# Side-chain replacements in a nanobody designed against a response regulatory domain

The target was a response regulatory domain-containing protein from Chloroflexota; the sequence used may represent a single domain. The site lay in its C-terminal half and spanned strand, helix and loop residues.

Target sequence: MDKVILIVEDDTGLWSMYRHVLRDCTYPLLFARSGDEALTALETKQPVLIFLDIRLPIVSGEDILEKIHQEPRLISTPVVVTTSMREDDIHIPGSYYLRKPIRPETIRDYAERLLHINA

Starting nanobody (VHH) sequence: QVQLVESGGGLVQAGGSLRLSCAASGNTFNILSMGWYRQTPGSQRELVATILLFPVNYAGNTNYVDSVKGRFTISGDNAKNTVYLQMSSLKPEDTAVYYCNLKRRDLDGDRDYDYWGQGTQVTVSS

This is the structural model for those sequences.
Amino acid sequence: MDKVILIVEDDTGLWSMYRHVLRDCTYPLLFARSGDEALTALETKQPVLIFLDIRLPIVSGEDILEKIHQEPRLISTPVVVTTSMREDDIHIPGSYYLRKPIRPETIRDYAERLLHINA
Amino acid sequence: QVQLVESGGGLVQAGGSLRLSCAASGNTFNILSMGWYRQTPGSQRELVATILLFPVNYAGNTNYVDSVKGRFTISGDNAKNTVYLQMSSLKPEDTAVYYCNLKRRDLDGDRDYDYWGQGTQVTVSS
Repeated sequence: MDKVILIVEDDTGLWSMYRHVLRDCTYPLLFARSGDEALTALETKQPVLIFLDIRLPIVSGEDILEKIHQEPRLISTPVVVTTSMREDDIHIPGSYYLRKPIRPETIRDYAERLLHINA
Repeated sequence: QVQLVESGGGLVQAGGSLRLSCAASGNTFNILSMGWYRQTPGSQRELVATILLFPVNYAGNTNYVDSVKGRFTISGDNAKNTVYLQMSSLKPEDTAVYYCNLKRRDLDGDRDYDYWGQGTQVTVSS
């Protein structure tokens, strides 16, 4: 399976930010606009890092997280969740969370740490 | 707020083994690393081992101080928010209070926070 950085974000205006910030990464970027597209990507690709908007139409980001956690092939893939939630409302342990609005330098820092790009 | 509780310390003869545990509770998201430090009276706290933690079953990078390489192993159980330090071939110079450390990042990505446990005593007799 091809290795990718998967970005699940229905706001396509943010895709340019992800392309710019992650331009030096060695993995190709794959964008999904919905939970359905994300599920298809998870079945056909091997993500090495996932950026996931928790608020998605139809299939929620929380449902996507649960499917990732249930799949042995995906269980070790780091996931960075973007959210408007408050800290006290976050109940899914072991996940990485960033508050919206997303800052480009923070996306770059998380990618570097989770992919060990600057080791 | 994050709380860390260490356990598993005690008295052991040289050459023996101990397994330390550290359970984290509270705001246990955005964890960058967990680790073990040790301190003897009159000295600064010394790094022993660190591990990068990820949401589930990721084999995180580990790092050890030279004096414990090959004898100590750090590991994690993400389902329990717990890390372990398996200590083998213990020497009298390993005698110290062992502290668990957790580093996490806030939701905005602006600041890292360090949290420390209360410590557990390890005593290695000759």

All structures and binding outcomes were computed, and none was tested experimentally. Residues were numbered sequentially along each chain, without an antibody numbering scheme.

In the starting model, the binder's CDR1 and CDR2 met the target strand at Y96 and Y97, while CDR3 formed salt bridges with target E87, R99, R103 and D109. Each mutant was made from the current lead, initially the starting design, and compared with it. All replacements were in the binder.

## 1. N30V

Per the model, N30V probably lowered affinity by a large margin. In CDR1, N30 had hydrogen-bonded to the backbone of target Y97, whereas the mutant could not be placed reliably on the target. Valine has no polar side-chain group, so it may have left that backbone without a partner.

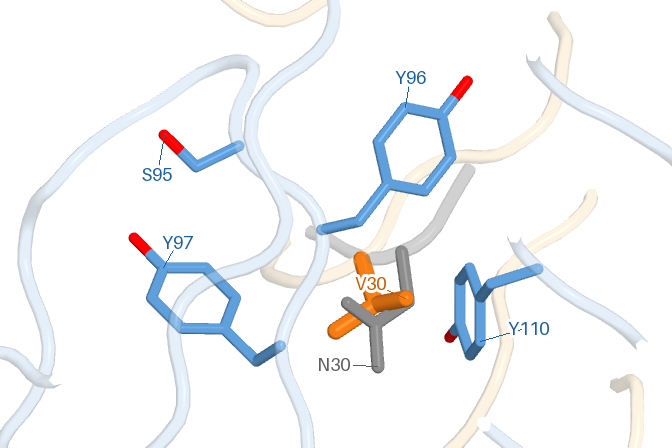
N30V near target S95, Y96, Y97 and Y110, with the old side chain gray, the new one orange and target residues blue. Each close-up shows one of several predicted models, with close polar atoms joined by dashes; the description keeps to bonds found in a majority of the models.

## 2. N27I/R104H

Once N27I/R104H was made, the predicted interaction was severely undermined. Both original residues had engaged target E87, N27 in CDR1 through a hydrogen bond and R104 in CDR3 through a salt bridge. No dependable binding mode emerged for the mutant. Isoleucine is nonpolar and histidine is short and mostly neutral, so either or both could have weakened the hold on this carboxylate.

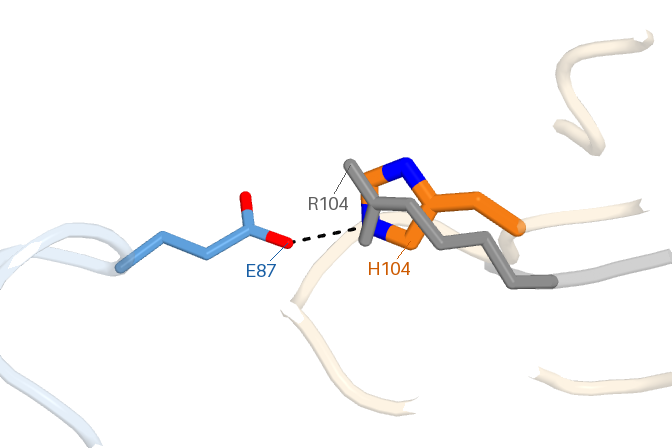
R104H beside target E87.

## 3. N30Y

With N30Y introduced, the computed verdict for binding was a major impairment. The model no longer settled on a pose, leaving no evidence of the bond to the target Y97 backbone. Tyrosine can donate a hydrogen bond, but from much farther out than asparagine. Together with N30V, this suggested a need for a short polar side chain.

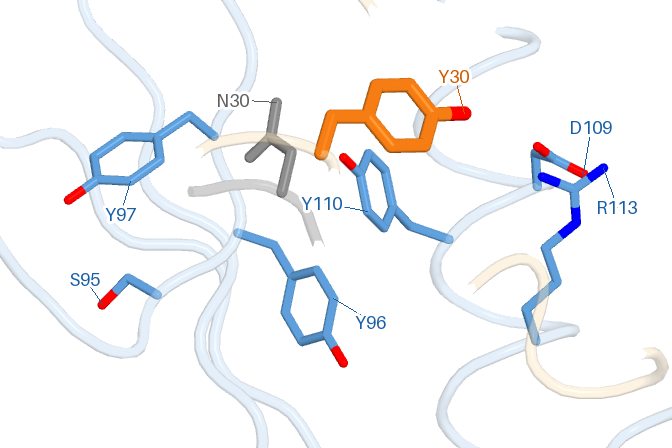
N30Y among target S95, Y96, Y97, D109, Y110 and R113.

## 4. D112P

The D112P mutant was predicted to be less able to bind. D112 in CDR3 had made no persistent contact with the target, yet the mutant's placement became uncertain. Direct contacts did not explain this, although proline may have distorted the loop by restricting its backbone.

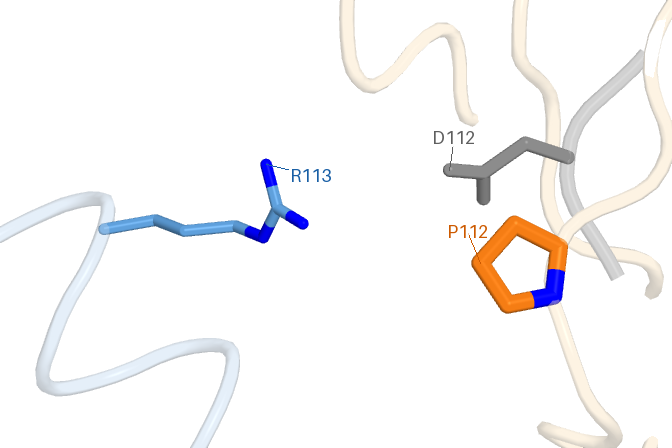
D112P near target R113.

## 5. N57G/L107P

With N57G/L107P, the nanobody was expected to bind more loosely. N57 in CDR2 had only grazed target S76. L107 in CDR3 had rested against target E87, I90, Y97 and R99 and shared a main-chain hydrogen bond with R99. The mutant yielded no reliable pose. Proline offers less hydrophobic reach and no backbone NH, making L107P a plausible cause, but a contribution from the flexible glycine could not be excluded.

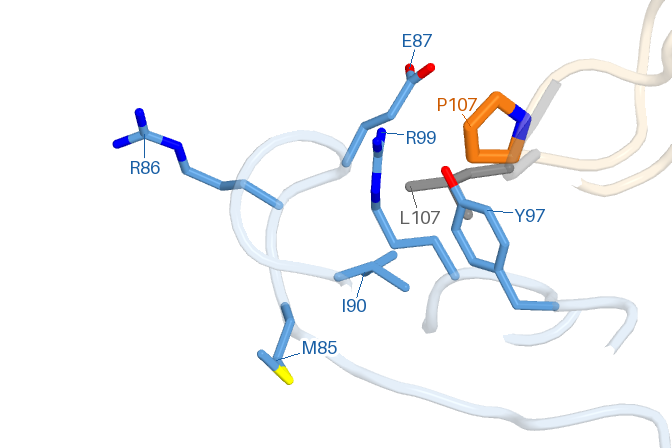
L107P with target M85, R86, E87, I90, Y97 and R99.

## 6. L53N

Predicted binding placed L53N above the current lead. L53 in CDR2 had contributed a hydrogen bond from its backbone to target Y96. N53 kept that bond, added side-chain hydrogen bonds to target Y96 and R113, and packed against both residues and I117.

Binder L32 also came to rest on target R113, and binder L107 on target R86, while binder F54 lost its packing on target Y96 and L114. An amide appeared to suit these polar neighbors better than leucine did. This mutant became the current lead.

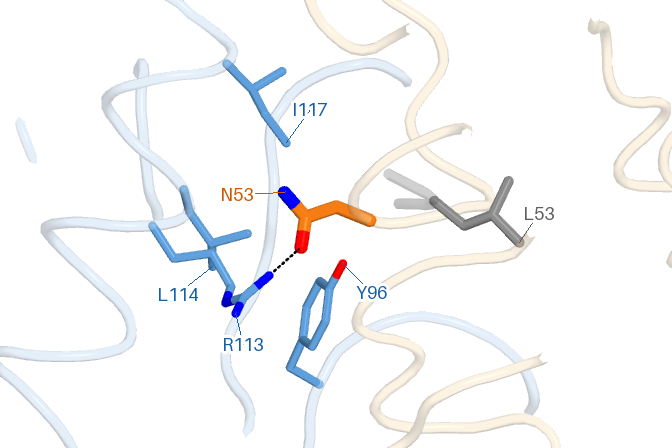
L53N with target Y96, R113, L114 and I117.

## 7. I31L

According to the model, I31L probably reduced affinity. The backbone of I31 in CDR1 had hydrogen-bonded to target Y96, which L31 merely brushed. Binder N53 also lost its side-chain bond to Y96, and the new packing on target R113 and R86 disappeared, although binder N57 gained a hydrogen bond to target S76. Isoleucine branches closer to the backbone than leucine and may have helped hold the loop in position.

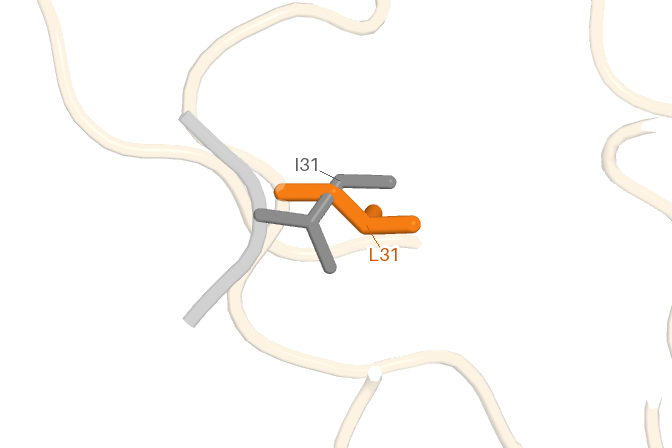
I31L, with no target residue close enough to be drawn.

## 8. P55Y/V56A

After P55Y/V56A was made, the modelled interaction was strengthened. In CDR2, P55 had lacked any lasting target contact, whereas Y55 lay against target G94, S95 and Y96. Position 56 remained at the fringe of target S76.

Binder L32 gained packing on target Y96, and the backbone of binder L52 bonded to target R113. These gains came at the cost of binder F29's packing on target Y97, binder N30's main-chain bond with target S95 and binder N53's side-chain bond to target Y96. The broad tyrosine ring plausibly covered unused surface, but neither replacement was tested alone. Both were carried into the new lead.

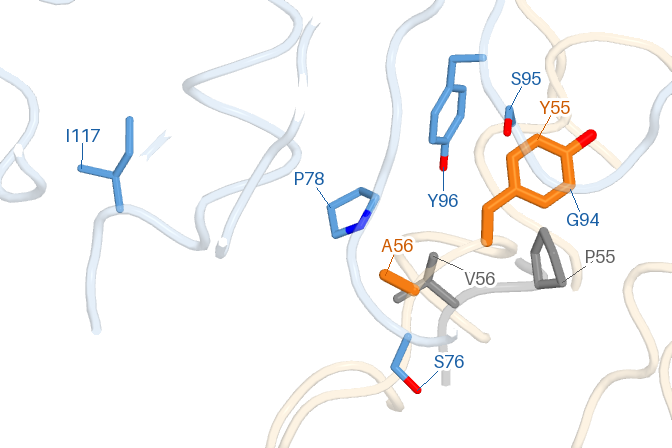
P55Y/V56A with target S76, P78, G94, S95, Y96 and I117.

## 9. F29L

When F29L was introduced, the predicted result was improved binding. In the current lead, F29 in CDR1 had packed only against target E87, while L29 reached both E87 and I90. The hydrogen bond from binder N27 and the salt bridge from binder R104 to target E87, which had lapsed since the starting design, returned. The smaller aliphatic side chain may have fitted more closely and let these polar partners approach. F29L was retained in the lead.

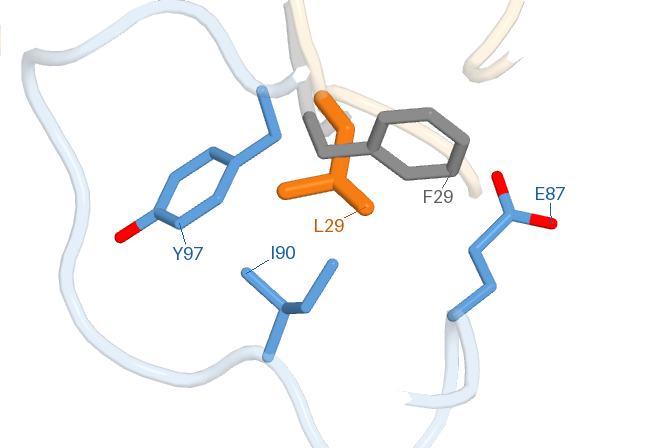
F29L against target E87, I90 and Y97.

## 10. A56R

A56R was predicted to leave the nanobody less able to bind. A56 in CDR2 had made only marginal contact with target S76. R56 packed on target S76 and P78 and hydrogen-bonded to the backbone of L74 and T77, but binder N53 lost its bond to the target R113 backbone. Accommodating the long side chain may have drawn CDR2 away from a more valuable interaction.

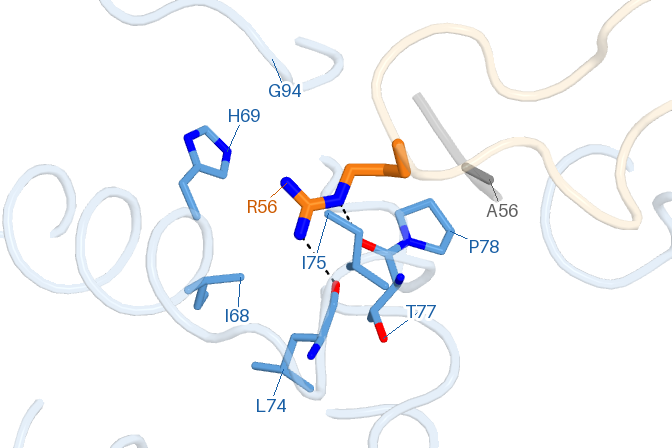
A56R near target L74, I75, T77, P78 and G94.

## 11. N30I/I31A

With N30I/I31A in place, the nanobody was expected to bind far more loosely. N30 had packed on target Y96 and Y97 and bonded to the Y97 backbone, while the backbone of I31 had bonded to Y96. No trustworthy pose was obtained for the mutant. The effects could not be separated, but the result agreed with the earlier sensitivity of both CDR1 positions.

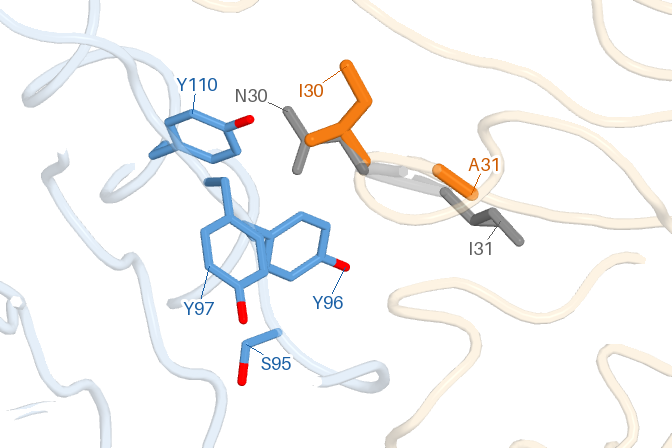
N30I/I31A laid onto the earlier design's pose, with target S95, Y96, Y97 and Y110.

## 12. Y55Q/Y58R

The prediction for Y55Q/Y58R fell below that for the current lead. Q55 gave up tyrosine's packing on target G94 and S95, still touched Y96, and used its backbone to hydrogen-bond with S95 and Y96. Also in CDR2, Y58 had skimmed target H116, whereas R58 packed on target S76 and P78 and bonded to the S76 backbone.

The backbones of binder N53 and F54 gained bonds to target Y96, and N53 packed on target I117. However, binder L52 and N53 lost their bonds to the target R113 side chain. The pair apparently shifted CDR2 at the expense of that attachment.

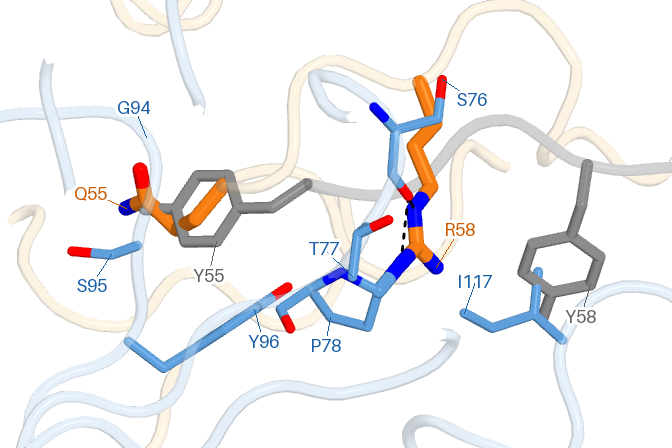
Y55Q/Y58R with target S76, T77, P78, G94, S95 and Y96.

## 13. F54H/Y58P

In the model, F54H/Y58P probably lowered affinity sharply. In CDR2, F54 and Y58 had only lightly touched target Y96 and H116, respectively, and neither new residue kept a stable contact. The hydrogen bonds from binder L52 and N53 to target R113 vanished. In CDR3, R105 regained its salt bridge with target D109 and D108 its backbone bond to target R103, without compensating. One or both aromatic residues may have supported the shape of CDR2.

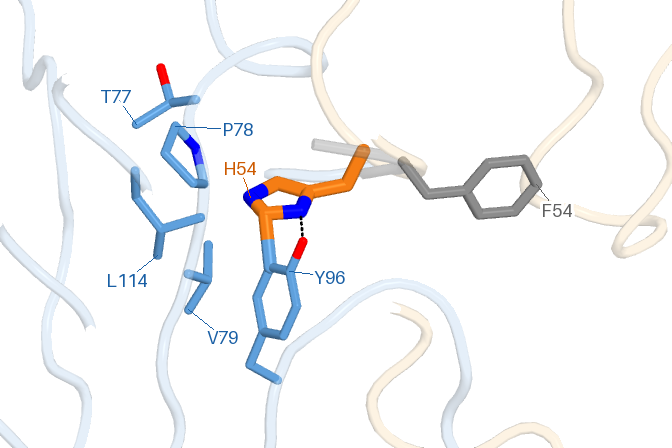
F54H near target T77, P78, V79, Y96 and L114.

## 14. Y55V

Once Y55V was made, the computed interaction was greatly weakened. V55 still packed on target G94, S95 and Y96, but binder L52 and N53 again lost their hydrogen bonds to target R113. New contacts from binder L52 to target I117 and from the binder D108 backbone to target R103 did not offset this. The single replacement supported a specific role for tyrosine, whose larger ring may have set the loop in position to reach R113.

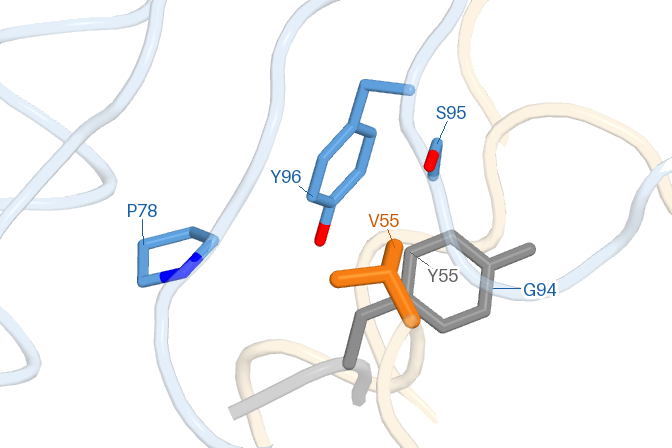
Y55V against target P78, G94, S95 and Y96.

## 15. D110E

With D110E introduced, the predicted verdict was essentially no change. Both D110 and E110 in CDR3 formed a salt bridge with target R103, suggesting that the negative charge mattered more than side-chain length. The current lead kept aspartate.

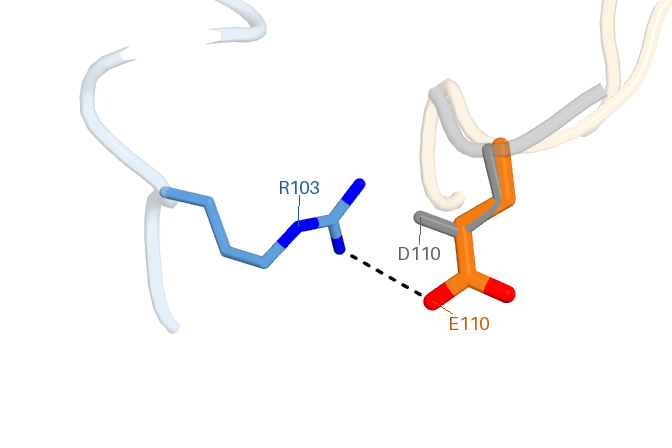
D110E beside target R103.

## Final design and preferences of the target

The best design carried F29L/L53N/P55Y/V56A. Its predicted binding was far better than that of the starting nanobody, and its interface was modelled with confidence.

Final sequence: QVQLVESGGGLVQAGGSLRLSCAASGNTLNILSMGWYRQTPGSQRELVATILNFYANYAGNTNYVDSVKGRFTISGDNAKNTVYLQMSSLKPEDTAVYYCNLKRRDLDGDRDYDYWGQGTQVTVSS

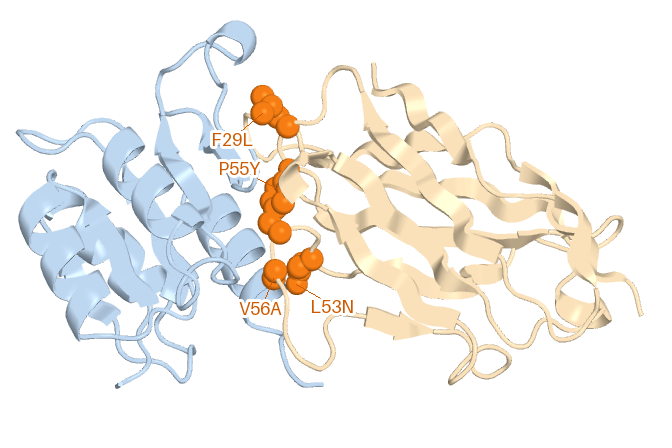
The whole final complex, with the target pale blue, the binder pale orange and side chains that differ from the start shown as orange spheres.

Along the target's G94–Y97 stretch, the predictions favored a short amide at binder position 30 to meet the Y97 backbone, isoleucine at 31 and a broad tyrosine ring at 55. At target R113, they favored asparagine at binder position 53, accompanied by packing from L32 and a backbone bond from L52.

Around target E87 and I90, the preferred models combined leucines at binder positions 29 and 107 with the polar partners N27 and R104. Binder R105 packed on target Y110, while acidic residues at binder positions 108 and 110 paired with target R99 and R103. Either aspartate or glutamate served at 110.

The predictions argued against hydrophobic or bulky residues at binder position 30, valine at 55, arginine at 56 and proline at 112. Prolines at 58 and 107 were also suspect, although tested only alongside other replacements. Above all, they disfavored CDR2 changes that gave up hydrogen bonds to target R113, even when new contacts formed elsewhere.